The target was a head decoration protein from Treponema, possibly a single domain of it, and the binder was a nanobody.

Target sequence: MILGNLGKVKVSETAVVVGENFFTETMPLKDGMKNLFAGTILKMGAGEKLEHLEGTGSEDPIAVLNENIEGESKDTSAVVIVFGRVKREALTFKDGTAVTNAQVEALRKNGIYATKGEK

Starting nanobody: QVQLVESGGGLVQAGGSLRLSCAASGFTSGIVGNWWYRQAPGKEREWVAAIATANGATWYADSVKGRFTISRDNAKNTVYLQMNSLKPEDTAVYYCNVDVYIDSDDLEDYWGQGTQVTVSA

Modelled complex:
């Protein structure tokens, strides 16, 4: 399957992005992850594969999942937001847990700006 | 009041260069993202390049990679687009767009008026 066609087209209407100022890439996911919903924040892991934040320590989220991945990830790449404005209320880390203020600040340092999604 | 003033457009022959500027004034909050878009006659506006203020990371559309360079002078609150090896296909109105925090949880973007770039064969 060619995933590259999912780029920037019409993603401003998703549950995650705000406006047109964003950039996406297709990046590989670590195998064996569950609960991968649009809005899941991800860090770079071993083998240059994205993985869940555990919610401990000073983790460095660099991407936000822009699609749902059904079931458990296996040999999967996904479209992720790497720069731009996202709806804070749509963001989660592992197991669907809402992001923390520290995670929002860490995203901002990487060019992903989580804002309240109204107006 | 906020203002974005683009400049540096004009007529140039294929293979030439232009440097666009977008000077921002009147912003009390910091700019966090700078974007260049372009729109050719009869076409939809398309993204060209972006730069994040916080870490200086840059992104480019495939059609301009290797030819265009986005940069920012934080002291002058000005973003630049250096356009080299210009092609007739680059003919468009070029728009500056900035992302700005209006408070700790809200972000707005603002557009410039645009500057015409015309590349003759």
């Amino acid at each position: 399957m060619i995933l590259g066609n999912l780029g920037k087209v019409k993603v401003s209407e998703t549950a995650v992005v705000v406006g047109e100022n964003f950039f996406t890439e297709t990046m590989p996911l670590k195998d064996g992850m569950k609960n991968l919903f649009a809005g899941t924040i991800l860090k770079m892991g071993a083998g240059e594969k994205l993985e869940h934040l555990e919610g401990t320590g000073s983790e460095d989220p660099i991407a936000v999942l822009n699609e749902n991945i059904e079931g458990e990830s296996k040999d999967t790449s996904a479209v992720v937001i790497v720069f731009g404005r996202v709806k804070r209320e749509a963001l989660t880390f592992k197991d669907g847990t809402a992001v923390t203020n520290a995670q929002v600040e860490a995203l901002r340092k990487n060019g992903i700006y989580a804002t309240k999604g109204e107006k | 009041q906020v203002q974005l003033v683009e400049s540096g457009g004009g007529l140039v022959q294929a293979g030439g260069s232009l440097r666009l500027s977008c000077a921002a004034s009147g912003f009390t909050s910091g700019i966090v993202g700078n974007w260049w878009y372009r729109q050719a006659p009869g076409k939809e506006r398309e993204w060209v390049a972006a730069i994040a203020t916080a870490n200086g990371a840059t992104w480019y559309a495939d059609s301009v990679k290797g030819r265009f360079t986005i940069s920012r002078d934080n002291a002058k609150n000005t973003v630049y687009l250096q356009m080299n090896s210009l092609k007739p296909e680059d003919t468009a109105v070029y728009y500056c767009n900035v992302d700005v925090y209006i408070d700790s949880d809200d972000l707005e973007d603002y557009w410039g008026q645009g500057t015409q770039v015309t590349v003759s064969a």

Both chains are numbered sequentially, without an antibody numbering scheme. The site on the target spanned strands carrying F23, E25, F83, R85, Y113 and T115, helical residues R108 to N110, and loop residues including E20, N21 and K116. All structures and binding outcomes here were computed, and none was measured. Each design introduced substitutions into the parent sequence, the best nanobody up to that point.

## Design 1: S29→D/A52→K

The binder bearing S29→D/A52→K was predicted to engage the target about as tightly as the parent sequence. Position 29 in CDR1 made no lasting contact either way. In CDR2, K52 kept alanine's contact with target F83, reached G111 and hydrogen-bonded to the N110 backbone. Binder D109 lost its salt bridge to target R85, perhaps offsetting those gains. Neither substitution was kept.

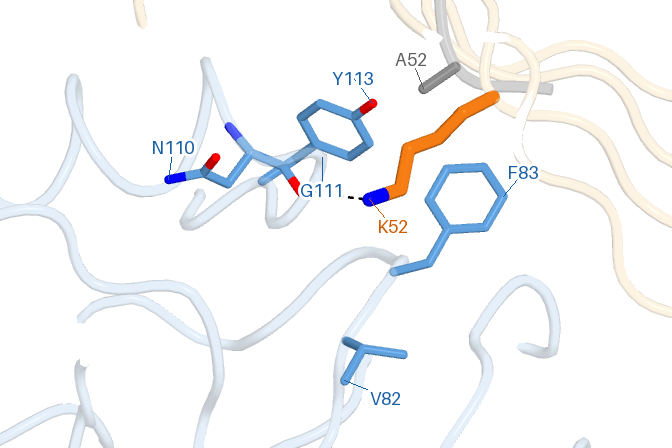
A52→K near target F83, N110 and G111, with the old side chain gray, the new one orange and target residues blue. These views use one predicted model apiece and draw its polar contacts as dashes; the description keeps to bonds found in a majority of the models.

## Design 2: N55→I

According to the prediction, the N55→I variant bound much like the parent sequence, which stayed in place. Both side chains at this CDR2 position only grazed target K109 and N110, suggesting that polarity mattered little there.

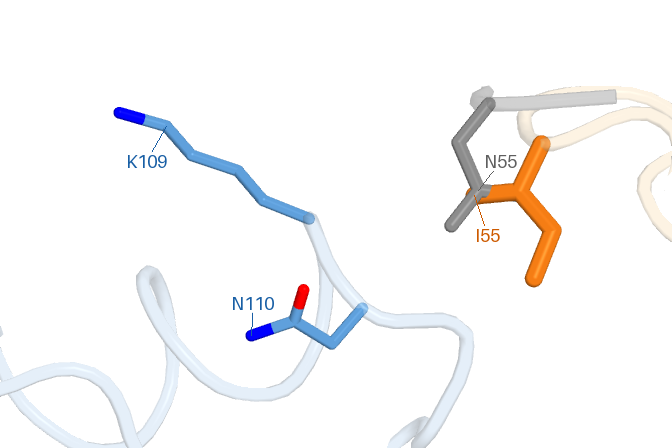
N55→I beside target K109 and N110.

## Design 3: D105→E/D106→S

D105→E/D106→S likely left complex formation unaffected in the model and was set aside. In CDR3, E105 preserved the salt bridge and backbone hydrogen bond to target K116 but lost the bridge to R108. Position 106, previously skimming target T115 and K116, now lay against K119.

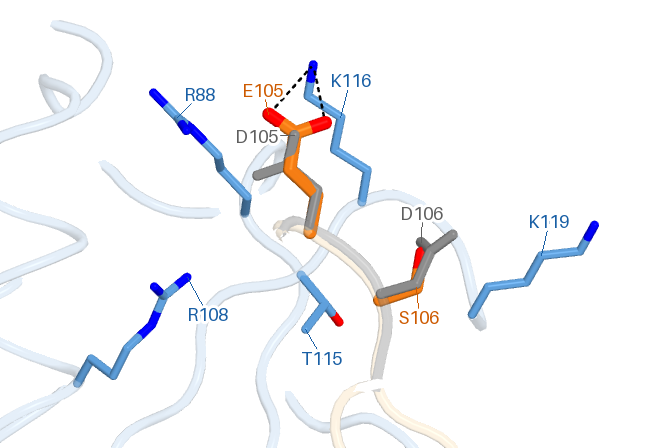
D105→E/D106→S near target R108, K116 and K119.

## Design 4: W35→F

With W35→F, the binder was predicted to bind far more readily. In CDR1, tryptophan had contacted target N21, F22 and F83. Phenylalanine exchanged F22 for F23 as the pose shifted, and binder Y101 gained contact with target Y113. The smaller ring probably fitted the aromatic patch of F23 and F83 better. This became the parent sequence.

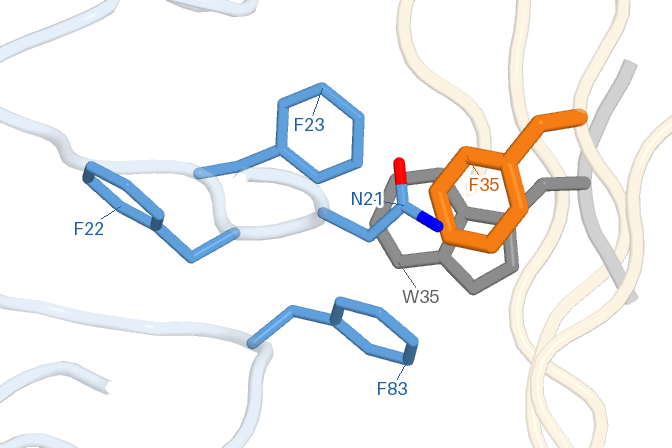
W35→F with target N21, F22, F23 and F83.

## Design 5: L107→F

The binder bearing L107→F was predicted to engage the target more tightly and became the parent sequence. In CDR3, leucine had rested against target R85 and Y113. Phenylalanine also reached T115, though the backbone hydrogen bond to R85 disappeared. A broad ring plausibly suited the flat arginine and tyrosine surfaces. Nearby, binder Y101 and S104 gave up hydrogen bonds to target R108, gaining T115 packing and a K116 backbone hydrogen bond, respectively.

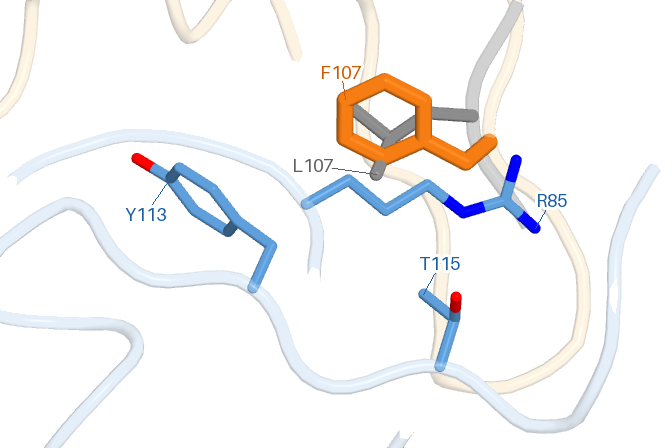
L107→F with target R85, Y113 and T115.

## Design 6: F107→A

According to the prediction, the F107→A variant bound worse than the parent sequence and was discarded. Alanine still touched target R85 and restored the backbone hydrogen bond, but could not reach Y113 or T115. Covering that surface apparently mattered more than the hydrogen bond.

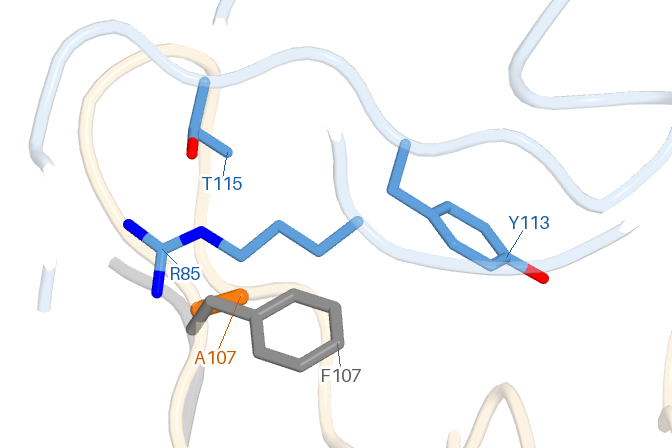
F107→A with target R85, Y113 and T115.

## Design 7: A57→R/D103→G

A57→R/D103→G left computed complex formation about unchanged and was not adopted. In CDR2, R57 formed a salt bridge to target E25, where alanine had made no stable contact. In CDR3, G103 lost aspartate's faint contact with target T115. Binder D105 gained salt bridges, but binder Y101 stopped packing against target R108, Y113 and T115, so gains and losses may have cancelled.

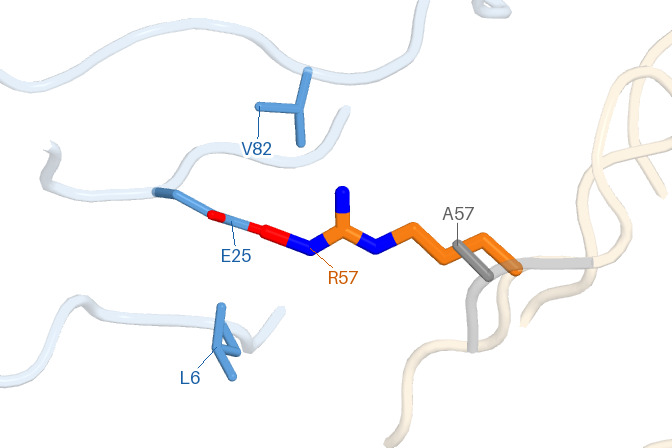
A57→R near target E25.

## Design 8: A54→V/A57→R

With A54→V/A57→R, the binder was expected to bind more readily, and both substitutions entered the parent sequence. In CDR2, A54 had only brushed the target, whereas valine packed against K109, whose long aliphatic stem can accommodate a nonpolar neighbor. R57 again paired with target E25, this time with Y101's contacts intact. Neither substitution was tested alone, so the credit belonged to the pair.

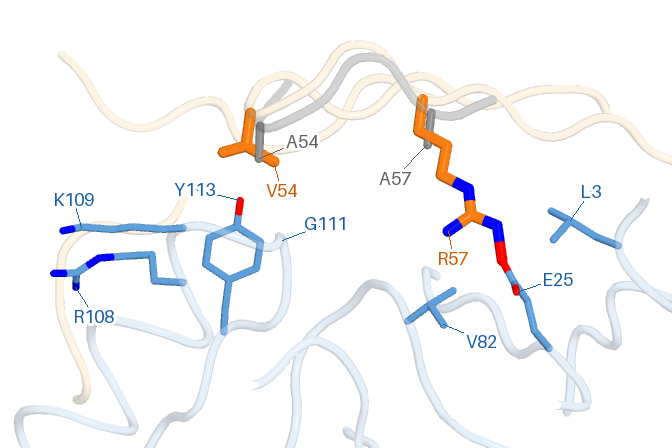
A54→V/A57→R near target K109 and E25.

## Design 9: G33→A/A50→I

The binder bearing G33→A/A50→I was predicted to engage the target far less tightly and was dropped. In CDR1, A33 pressed on target F83, which glycine had hardly reached, while I50 in CDR2 kept alanine's contact with F23. Binder F35 lost both rings, and framework R45 lost its salt bridge to target E20. Added bulk at either position may have crowded F35 out.

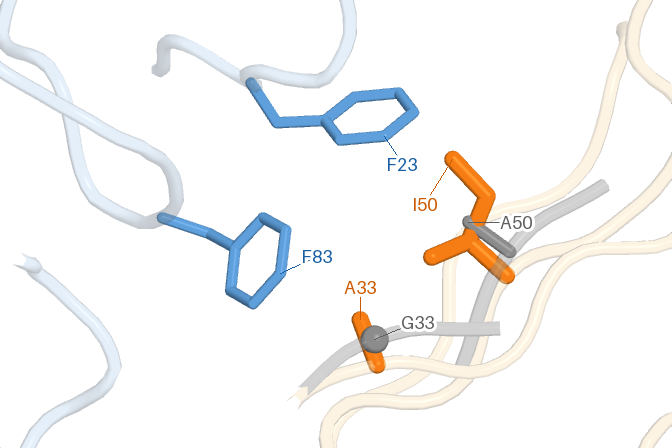
G33→A/A50→I beside target F23 and F83.

## Design 10: S104→P/F107→Y

According to the prediction, the S104→P/F107→Y variant bound about as well as the parent sequence, which was retained. Proline preserved the hydrogen bond to target K116, a backbone interaction that needed no serine hydroxyl. The pose shifted, and Y107 covered target R85 and T115 but no longer Y113. Another aromatic ring thus seemed acceptable in this pairing.

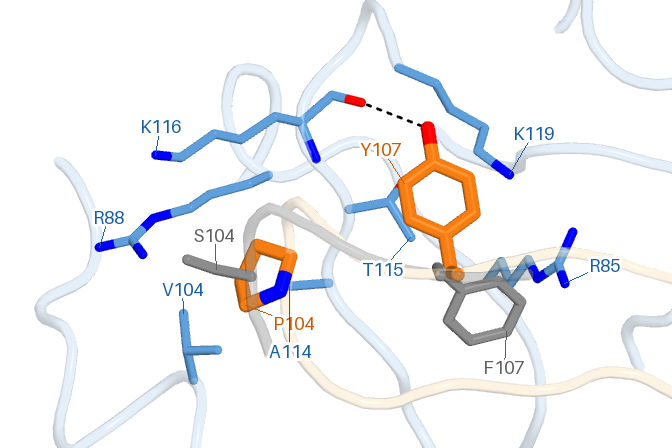
S104→P/F107→Y near target R85, T115 and K116.

## Design 11: A52→L

A52→L strongly disfavored complex formation in the model and was rejected. Leucine contacted target F83 as alanine had, but binder Y101 lost target T115, and binder D105 lost its salt bridge to K116. Branched bulk may have disturbed the fit, although size alone was no explanation, since lysine had been tolerated in an earlier background.

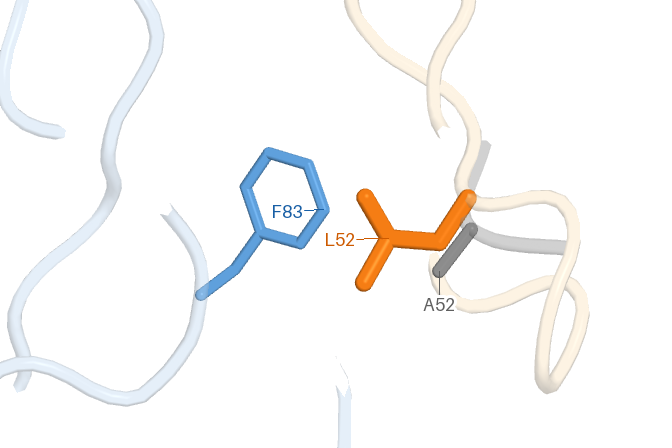
A52→L beside target F83.

## Design 12: A52→S

With A52→S, the binder was predicted to bind far less readily, so alanine stayed. Serine also touched target F83, while binder Y101 lost T115 and binder S104 lost its backbone bond to K116. A hydroxyl may sit poorly against the nonpolar ring, but the contacts did not explain so large an effect.

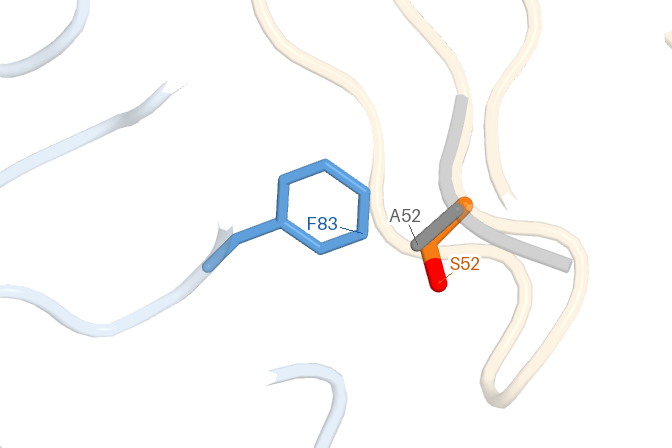
A52→S beside target F83.

## Design 13: D105→L

The binder bearing D105→L was predicted to engage the target less tightly and was not kept. Leucine still lay against target K116 but could not form a salt bridge, and the binder's Y101 contact with T115 and S104 bond to K116 also disappeared. Together with the earlier tolerance of glutamate, this suggested that negative charge mattered here.

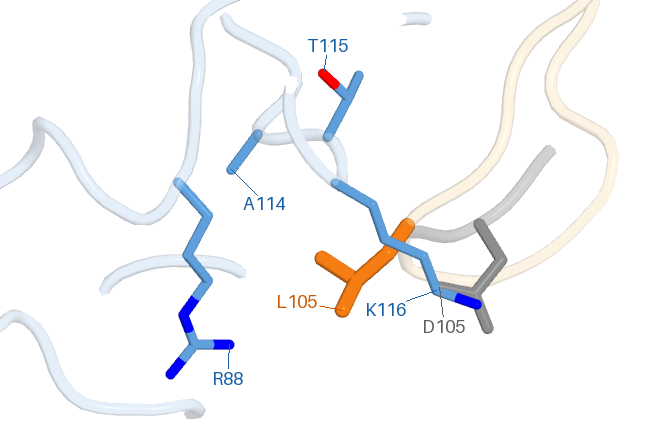
D105→L near target T115 and K116.

## Design 14: F35→W/F107→A

According to the prediction, the F35→W/F107→A variant bound far worse than the parent sequence and was discarded. A107 lost its packing against target R85, Y113 and T115, making only a backbone hydrogen bond to R85. W35 kept phenylalanine's partners and added target F22, a reminder that touching more residues need not mean fitting better. Both substitutions had fared worse than phenylalanine in earlier comparisons, so both probably contributed.

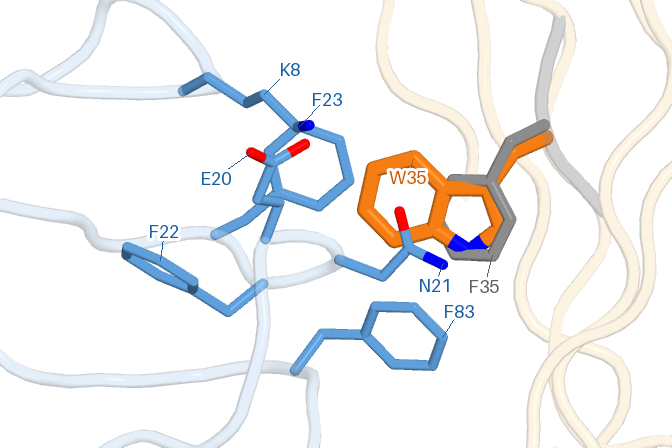
F35→W with target N21, F22, F23 and F83.

## Design 15: G33→W/D103→E

G33→W/D103→E strongly disfavored computed complex formation and was rejected. W33 spread across target F83, G84, R85 and Y113, while E103 made no lasting contact. CDR3 lost its hydrogen bond and salt bridge to target K116. As in design 9, enlarging position 33 may have caused crowding, but the accompanying substitution left that uncertain.

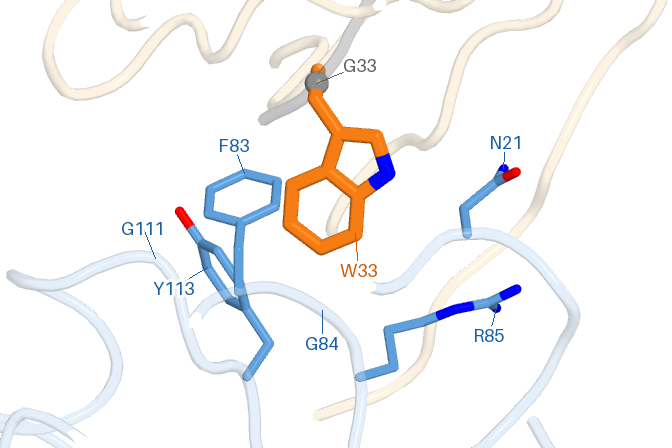
G33→W near target F83, G84, R85 and Y113.

## Design 16: D99→N

With D99→N, the binder was expected to bind about as before, and the parent sequence stood. In CDR3, asparagine kept aspartate's hydrogen bond to target N21, though not its packing. Hydrogen bonding to this neutral amide apparently required no charge.

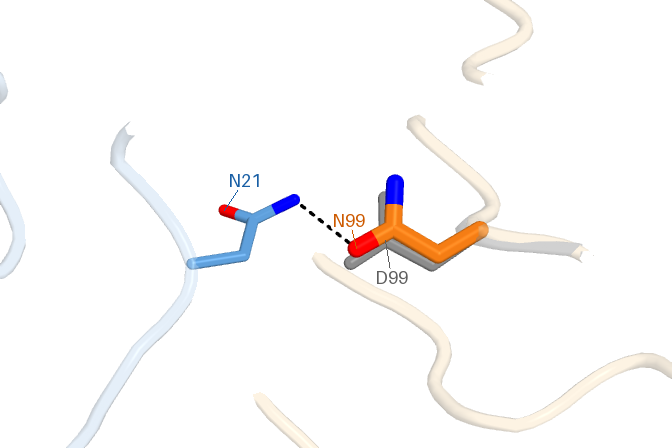
D99→N beside target N21.

## Design 17: F35→L

The binder bearing F35→L was predicted to engage the target far less tightly and was not adopted. Leucine touched target N21 but lost F23 and F83. The pose shifted, and binder Y101 came away from target R108, Y113 and T115. Position 35 seemed to need a ring of the right size, with leucine offering too little surface and tryptophan too much bulk.

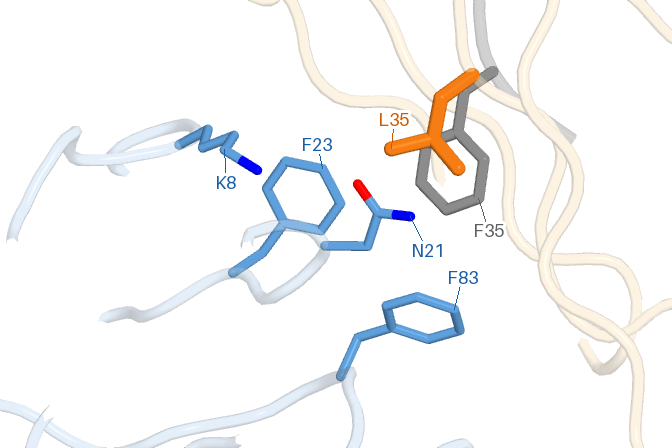
F35→L with target N21, F23 and F83.

## What the predictions favored

The best binder was design 8, which carried W35→F/A54→V/A57→R/L107→F and was predicted to bind far better than the starting nanobody.

Final sequence: QVQLVESGGGLVQAGGSLRLSCAASGFTSGIVGNFWYRQAPGKEREWVAAIATVNGRTWYADSVKGRFTISRDNAKNTVYLQMNSLKPEDTAVYYCNVDVYIDSDDFEDYWGQGTQVTVSA

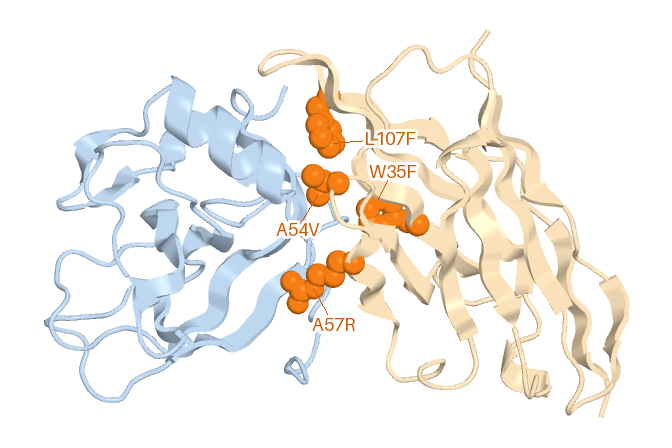
The final complex, with the target pale blue, the binder pale orange and side chains that differ from the start as orange spheres.

The predictions favored aromatic packing on both parts of the site. Target F23 and F83 were best met by phenylalanine at binder position 35, supported by W47 and W59, with G33, A50 and A52 left small. The target surface around R85, Y113 and T115 favored an aromatic ring at binder position 107, alongside Y101.

Around these patches, the favored design held an acidic residue at 105 for target K116, R45 for target E20, and hydrogen-bonding side chains at 37, 97 and 99 for target N21. V54 against target K109 and R57 against E25 helped as a pair.

The substitutions to avoid were tryptophan or leucine at 35, leucine or serine at 52, alanine at 107 and leucine at 105. Extra bulk at 33 or 50 was also suspect, although it was tested only in combinations.